Interviewer: What surface does this minibinder cover?

Designer: A stretch of beta strands and adjoining loops on an Alphaproteobacteria protein annotated as ATP/GTP-binding site motif A. All structures and effects of substitutions here are computed, not measured.

Interviewer: The target sequence is: MTRSLRIARFSAIFIIAGSMAAEAAPTLQMHRAVYDLTLGRTQPVSDITGIRGRMVVEWRGGPKCGGYTSLQRVVTHVTGVDDDSVSNDVRLSYWEAADGDQFTFTRTEYTNGQLTGQEEGSAERDKNGGSVRVFREGDEPLAMPGDVLFPIAYNLALIEKAQAGQRVFSRALFDGTEPGENPTTAFIGKPLSKQWVGEGVEVEGEGKSLSAMRPWPVRISYFDPADREGVPSFEMGYVLFPNGIAAELTLDYLDVQLKGRLSELTYFAPDSC

The starting binder is: MSPEQRRKLLLFLIYLRARRRWGEEEFPDYDEDLYEVFGLYDENGNRLTYEEYIELIKKYFPFLFFFFFFYR

A model of the two together, with the target as the first chain:
């Protein structure tokens, strides 16, 4: 059997940011953000020699709509030794209730133009808050701990901790990319002391608005619930703005790192249903 | 080393990666909140120093230490 190129498994990578900075109520910034993806560092044994890609994140809705619609699309072209290559196109579509108790998800994956994955489901929190159940067609419901957060609620909680000056945030996340939840630990730094000026290329659209804010640097580690003492399966680093925008992304798999540079930012009206 | 101690050491390594990227101003020396997450103690009950953590990381995770801090 010929050894295949070990191309980084490129599951959907989620930059999910929420914005509830204070009780004096910054509104959630509904937006579309585009990131240019490139290869960062690799382990010496990696067969990957190049990655180019694009990530688009879009949020719409808000509490007056009963919740949020989130879209994410990650397209990558991965090259390796011997000129082998793979193209991936992962599409995620979410609805999340504003109270954090209901979540729906759809994931569609293409590899080299061929449909290689498609899944949809929903999750709901018990009325007593003791568990969260995930429903997928053809499967028995899967139970998760009642304190699991969905993506919008997770990012809101992260921003709330950052605003409060907390340095660590540990909470499980369910975003539909795995059968069940991922425990996480996030380290939150102090706000950057200097004005944010981008990453060498001007951000189209609303990018200049970011210079009026001081973001927190954040590093989040994702763990496997079945291996509580294991090495994190994925880590994410970025600067988080108080309105929920993220920039300066790193997406760290064990054997490969991606970098995401914010290149376009468009704002949408809040609560547009 | 126990599984719990191993996890705490890994979380300290992750904190160091954030500090290496962003700096000491944003990620200063750890304190009580961080001890809840990755605090380790010696046989006398004293908190480990950064140097002691580094020596443990080099001993138990030499490949990850090299990759995370020196191979870029």
């Amino acid at each position: 059997m010929t050894r295949s190129l070990r191309i980084a498994r490129f599951s959907a990578i989620f930059i999910i940011a929420g914005s509830m900075a204070a009780e004096a109520a910054p509104t959630l910034q509904m937006h579309r953000a585009v990131y240019d993806l490139t290869l960062g560092r690799t382990q010496p044994v990696s067969d990957i020699t190049g990655i180019r890609g694009r990530m688009v994140v879009e949020w719409r809705g808000g509490p007056k709509c009963g919740g949020y619609t989130s879209l994410q699309r990650v397209v990558t072209h991965v090259t390796g030794v011997d000129d082998d290559s793979v193209s991936n196109d992962v599409r995620l579509s979410y609805w999340e209730a504003a109270d954090g108790d209901q979540f729906t998800f759809t994931r569609t994956e293409y590899t080299n133009g061929q449909l290689t994955g498609q899944e949809e489901g929903s999750a709901e929190r018990d009325k007593n808050g003791g568990s969260v159940r995930v429903f997928r067609e053809g499967d028995e419901p899967l139970a998760m701990p009642g304190d699991v957060l969905f993506p919008i609620a997770y990012n809101l909680a992260l921003i709330e901790k950052a605003q409060a000056g907390q340095r660590v945030f540990s909470r499980a996340l369910f975003d539909g990319t795995e059968p069940g939840e991922n425990p996480t630990t996030a380290f939150i730094g102090k706000p950057l002391s200097k004005q944010w000026v981008g990453e060498g290329v001007e951000v189209e659209g609303e990018g200049k608005s970011l210079s009026a804010m001081r973001p927190w640097p954040v590093r989040i580690s994702y763990f496997d619930p079945a291996d509580r003492e294991g090495v994190p399966s994925f880590e994410m680093g970025y600067v988080l703005f108080p309105n929920g925008i993220a920039a300066e992304l790193t997406l760290d798999y064990l054997d490969v790192q991606l970098k995401g540079r914010l290149s376009e930012l468009t704002y949408f009206a809040p609560d547009s249903c | 080393m126990s599984p719990e101690q191993r996890r705490k050491l890994l979380l300290f390594l992750i904190y160091l990666r954030a500090r290496r990227r962003w700096g000491e101003e944003e990620f200063p020396d750890y304190d009580e909140d961080l001890y809840e997450v990755f605090g380790l103690y010696d046989e006398n009950g004293n908190r480990l120093t950064y140097e002691e953590y580094i020596e443990l990381i080099k001993k138990y995770f030499p490949f990850l230490f090299f990759f995370f801090f020196f191979y870029r």

Does changing the binder's tyrosine 15 to threonine leave binding intact?

Designer: Tyr15, in the first helix, rests on the target's Phe187. The substitution is predicted to impair binding severely, and no reliable bound arrangement emerges. Threonine is probably too short to replace that ring contact.

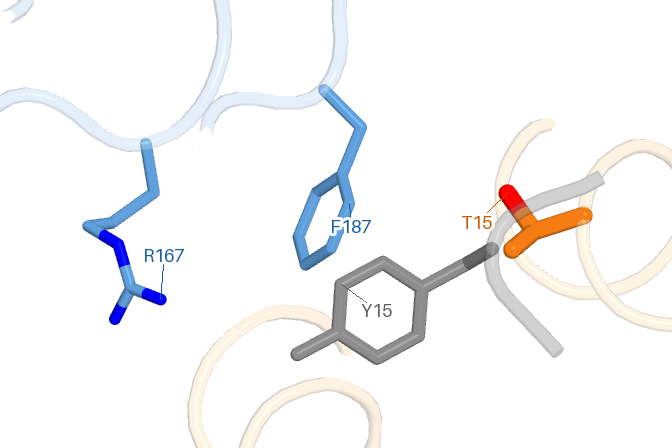
Tyrosine 15 to threonine, with the old side chain gray, the new one orange, and target residues Arg167 and Phe187 blue. Throughout, dashed lines are the polar contacts of just the one model drawn; the text follows the consensus of the predictions, so the two can differ.

Interviewer: How does arginine 7 to tyrosine, with glutamate 25 to serine, compare with the incumbent, our best design so far?

Designer: Arg7, in the first helix, grazes the target's Thr185 and Phe223, while the loop residue Glu25 brushes its Lys190 and Ser193. Predicted affinity falls far short. The candidate has no dependable placement, and such marginal contacts do not explain why.

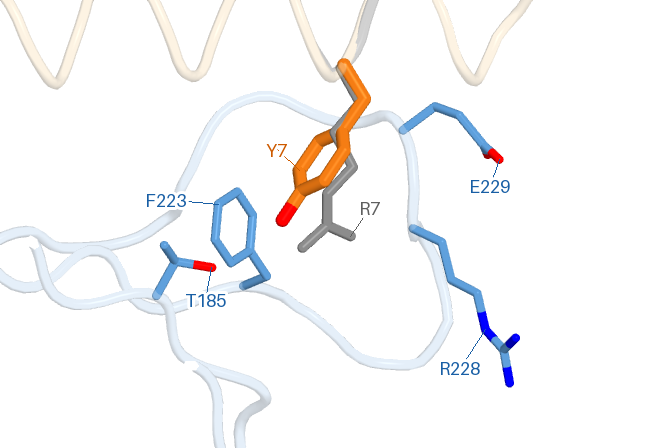
Arginine 7 to tyrosine, overlaid on the earlier pose, with target Thr185, Phe223, Arg228 and Glu229.

Interviewer: Is the binder improved by valine 37 to tyrosine and leucine 64 to isoleucine?

Designer: Val37, in the second helix, sits against target Val168 and Phe187; Leu64, in the fourth, just reaches target Val231. Modelled binding worsens. Ile64 settles against Val231, but Tyr37 keeps only Val168. Losing Phe187 may be the cost, though the substitutions cannot be separated.

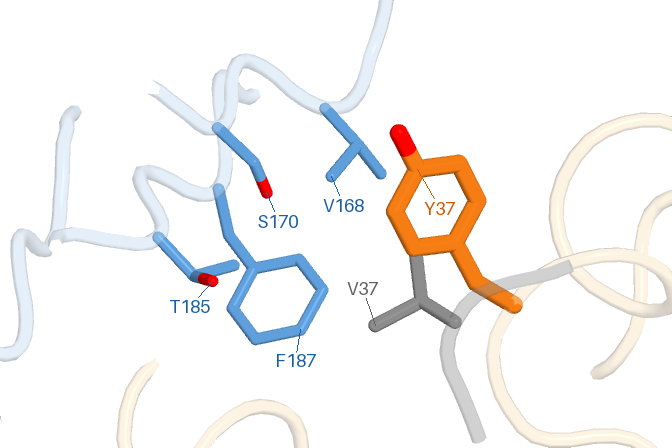
Valine 37 to tyrosine, with target Val168, Ser170, Thr185 and Phe187.

Interviewer: Does binding survive leucine 10 to asparagine plus arginine 17 to tyrosine?

Designer: Both are in the first helix. Leu10 touches target Gly230, and Arg17 forms salt bridges with target Glu235 and Asp252, despite the target's Arg41 and Arg219 nearby. The pair is predicted to impair binding. Asn10 meets target Glu229 and Tyr17 meets target Pro232, but the salt bridges vanish, which plausibly contributes.

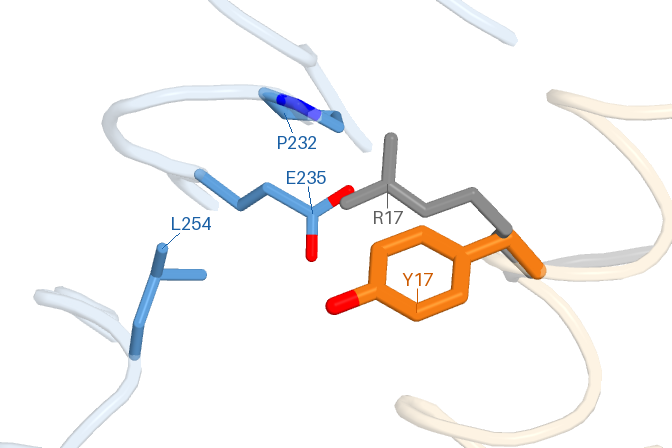
Arginine 17 to tyrosine, the old binder overlaid on the new pose, with target Pro232, Glu235 and Leu254.

Interviewer: How does tyrosine 15 to phenylalanine, with alanine 18 to valine, compare?

Designer: Tyr15 lies on target Phe187, and Ala18, a helical turn along, on target Arg219. The candidate falls short in computed affinity. Both new residues touch Phe187 and Val18 retains Arg219, but the binder shifts, and its Leu11 leaves target Thr185. Either valine's bulk or the missing hydroxyl could be responsible.

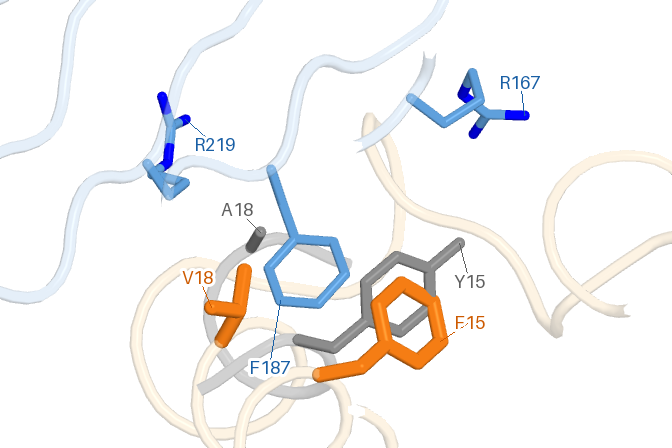
Alanine 18 to valine and tyrosine 15 to phenylalanine, with target Arg167, Phe187 and Arg219.

Interviewer: Do glutamate 25 to aspartate and phenylalanine 27 to serine improve it?

Designer: In that loop, Glu25 skims target Lys190 and Ser193, while Phe27 covers target Phe187, Ile188, Gly189 and Pro217. Predicted binding hardly changes. Neither new residue holds a steady contact, and the binder moves, bringing its Trp22 onto Phe187. That ring may compensate for the one removed.

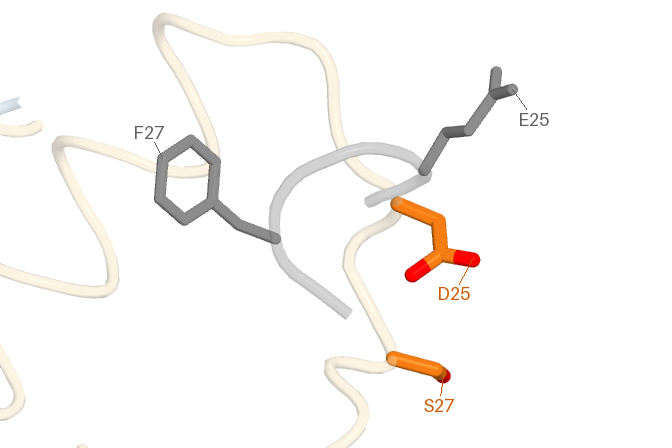
Phenylalanine 27 to serine and glutamate 25 to aspartate, with the old binder overlaid on the new pose.

Interviewer: Does tyrosine 15 to tryptophan, with proline 28 to valine, leave binding intact?

Designer: Tyr15 contacts target Phe187, and the loop's Pro28 leans on target Arg167. Predicted binding suffers greatly, leaving no trustworthy complex. Tryptophan may be too large, or the loop may need proline's rigidity. The starting design remains the incumbent.

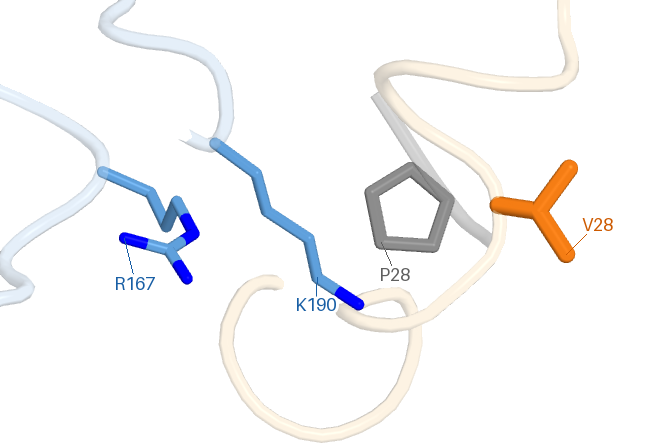
Proline 28 to valine, with target Arg167 and Lys190.

Interviewer: How does leucine 64 to phenylalanine measure up?

Designer: Leu64 makes only glancing contact with target Val231. This candidate outperforms the incumbent in predicted affinity and replaces it. Phe64 lies against target Pro232, and the binder's Phe61 gains Val231. The larger ring seems to reach a nonpolar patch that leucine only approaches.

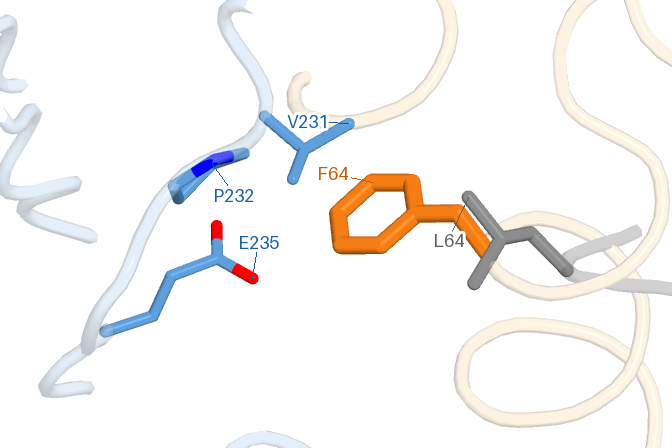
Leucine 64 to phenylalanine, with target Val231, Pro232 and Glu235.

Interviewer: Is that binder improved by glutamate 26 to tyrosine and phenylalanine 68 to tyrosine?

Designer: The loop's Glu26 touches target Leu192 and Pro217 and shares a backbone hydrogen bond with target Lys190. Phe68, in the fourth helix, touches target Asp252, and its backbone bonds to target Arg41. Modelled binding improves, so both substitutions carry forward. Tyr26 keeps the old contacts, spreads over target Lys190 and Pro191, and hydrogen-bonds to Ser193; Tyr68 merely grazes Arg41. Broader loop contact could explain the gain, but neither substitution is isolated.

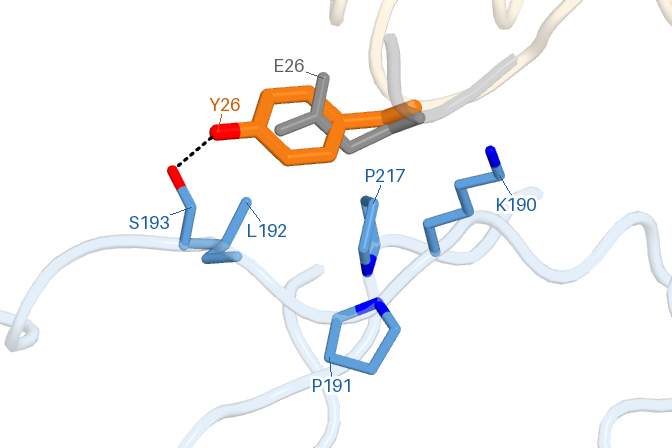
Glutamate 26 to tyrosine, with target Lys190, Pro191, Leu192, Ser193 and Pro217.

Interviewer: Do leucine 10 to tyrosine and arginine 21 to tyrosine preserve binding?

Designer: Leu10 now rests on target Val231 and Pro232. Arg21, in the same helix, hydrogen-bonds to target Thr250 and the Glu248 backbone. Predicted binding is essentially untouched, and the incumbent stays. Tyr10 contacts target Phe223 and Pro232 and bonds to Glu235, while Tyr21 finds no stable partner and binder Arg17 loses its Glu235 bridge. Gains and losses may cancel.

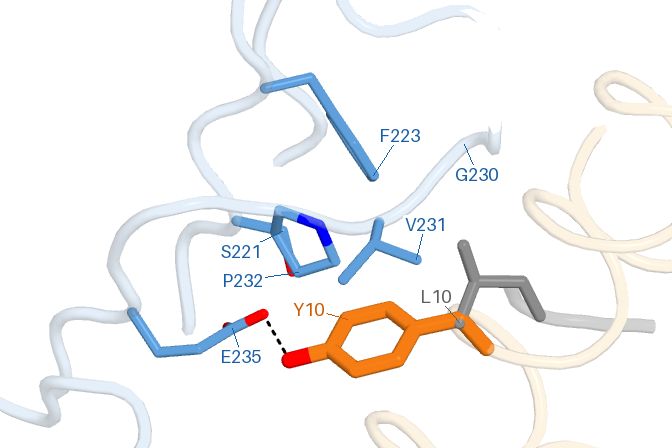
Leucine 10 to tyrosine, with target residues including Phe223, Val231, Pro232 and Glu235.

Interviewer: How does isoleucine 14 to leucine, with tyrosine 68 back to phenylalanine, compare?

Designer: Ile14, in the first helix, sits among target Phe187, Phe223 and Pro232; Tyr68 brushes target Arg41. Computed affinity falls short. Leu14 loses Phe187, Phe68 has no lasting contact, and binder Phe64 leaves Pro232. Leucine's different branching may fit less well, though the lost hydroxyl could also matter.

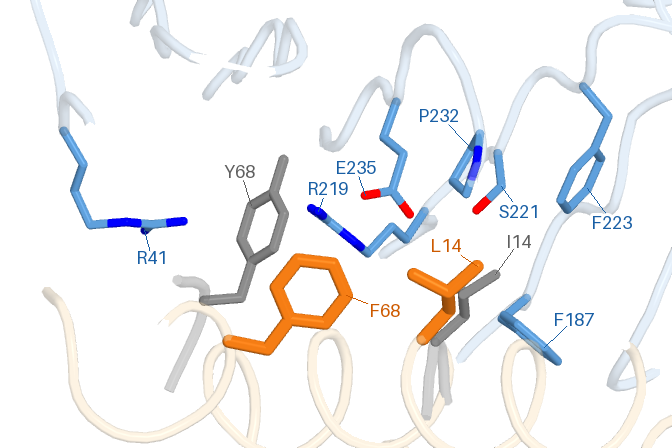
Isoleucine 14 to leucine and tyrosine 68 to phenylalanine, with target residues including Arg41, Phe187, Phe223 and Pro232.

Interviewer: Is phenylalanine 38 to isoleucine an improvement?

Designer: Phe38, in the second helix, presses on target Phe187. Predicted binding worsens. Ile38 still touches that ring and binder Leu34 joins it, but Leu34 leaves target Arg167 and binder Val37 slips off Phe187. The aromatic side chain probably supports this cluster better.

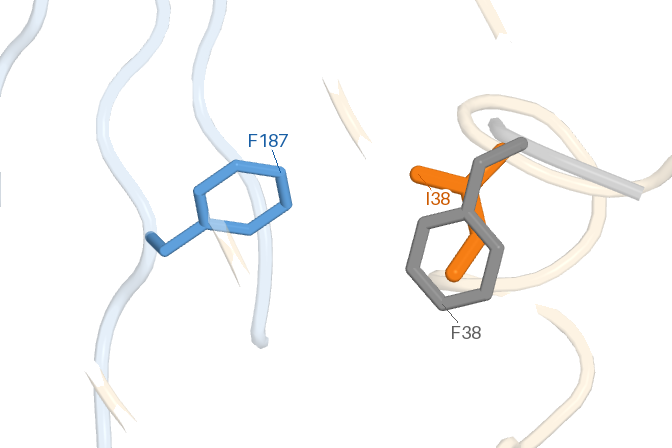
Phenylalanine 38 to isoleucine, with target Phe187.

Interviewer: Does binding withstand isoleucine 14 to valine and phenylalanine 64 to leucine?

Designer: Ile14 contacts target Phe187, Phe223 and Pro232, and Phe64 covers target Val231 and Pro232. Modelled binding is about the same, so the incumbent stands. Leu64 keeps only Val231, while Val14 retains Phe187 and reaches target Arg219, Ser221 and Glu235. Valine branches near the backbone like isoleucine, and its new contacts may offset the lost ring.

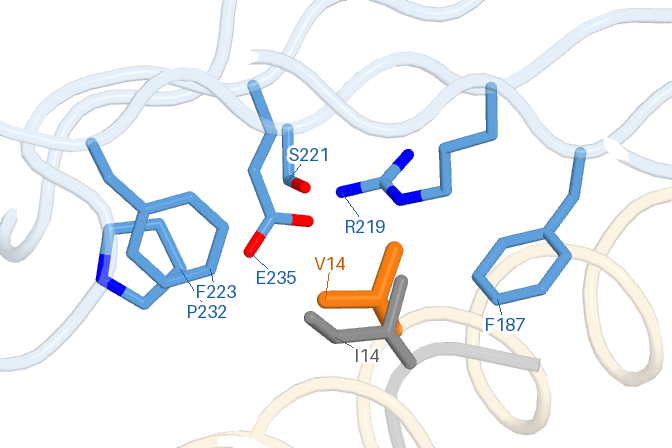
Isoleucine 14 to valine, with target residues including Phe187, Arg219, Ser221 and Glu235.

Interviewer: Where does tyrosine 30 to proline, with phenylalanine 63 to glutamate, stand?

Designer: Tyr30, in a loop, has no consistent target contact; Phe63, in the fourth helix, touches target Gln43. The candidate outperforms the incumbent in predicted affinity, and both substitutions are kept. Neither new residue engages the target steadily, although binder Leu34 gains target Phe187. The contacts do not really explain this result.

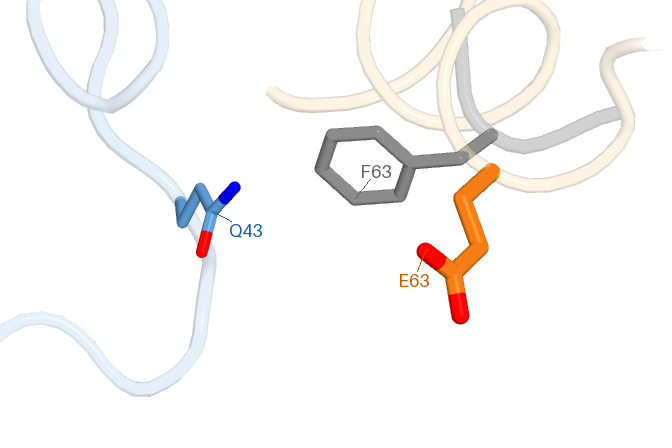
Phenylalanine 63 to glutamate, with target Gln43.

Interviewer: Is this binder improved by tyrosine 26 to lysine?

Designer: Tyr26 lies along target Lys190, Pro191, Leu192 and Pro217 and hydrogen-bonds to Ser193. Expected binding scarcely changes, so tyrosine stays. Lys26 keeps the packing and the backbone bond to Lys190 but loses Ser193. Its long hydrocarbon stem apparently suffices, suggesting that the serine bonds are dispensable.

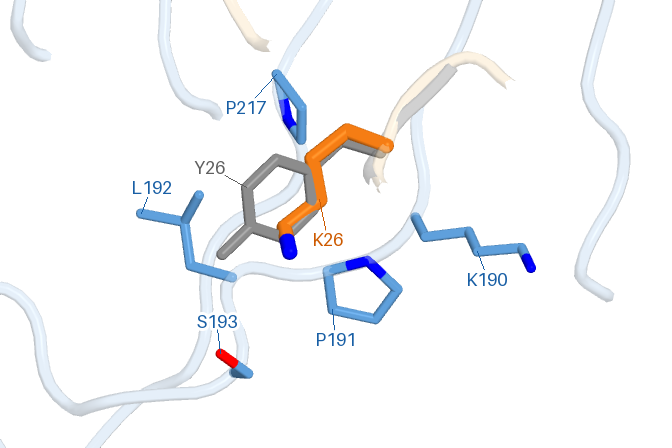
Tyrosine 26 to lysine, with target Lys190, Pro191, Leu192, Ser193 and Pro217.

Interviewer: Which design is best overall?

Designer: The predictions favor this one: MSPEQRRKLLLFLIYLRARRRWGEEYFPDPDEDLYEVFGLYDENGNRLTYEEYIELIKKYFPEFFFFYFFYR

It carries glutamate 26 to tyrosine, tyrosine 30 to proline, phenylalanine 63 to glutamate, leucine 64 to phenylalanine and phenylalanine 68 to tyrosine. Its predicted binding is far better than the starting design's, and the interface is modelled with confidence.

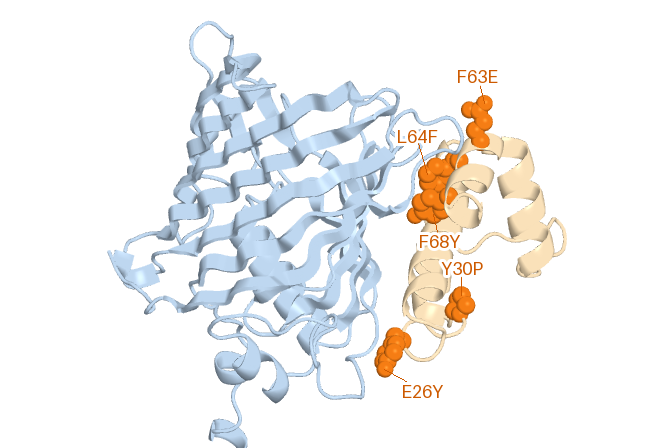
The final complex, with the target pale blue, the binder pale orange, and side chains that differ from the start as orange spheres.

Interviewer: What does this target want from a binder?

Designer: The predictions favor a hydrophobic enclosure around target Phe187, formed by binder Leu11, Ile14, Tyr15, Phe27, Leu34, Val37 and Phe38. The clearest preferences are tyrosine at 15 and phenylalanine at 38. Paired substitutions hint at beta-branched residues at 14 and 37, while Phe27 appears replaceable when the binder shifts.

Around that core, they favor phenylalanine at 64 against target Val231 and Pro232, and tyrosine or lysine at 26 along the target's Lys190 loop. Arginine at 17 probably helps by pairing with target Asp252, and in the final model binder Tyr68 hydrogen-bonds to target Arg219 and Glu235. Pro30 and Glu63 are favored together without steady contacts of their own.

They argue against threonine at 15 and isoleucine at 38 and, less certainly, against other rings at 15, added bulk at 18 or 37, and removing the charge at 17.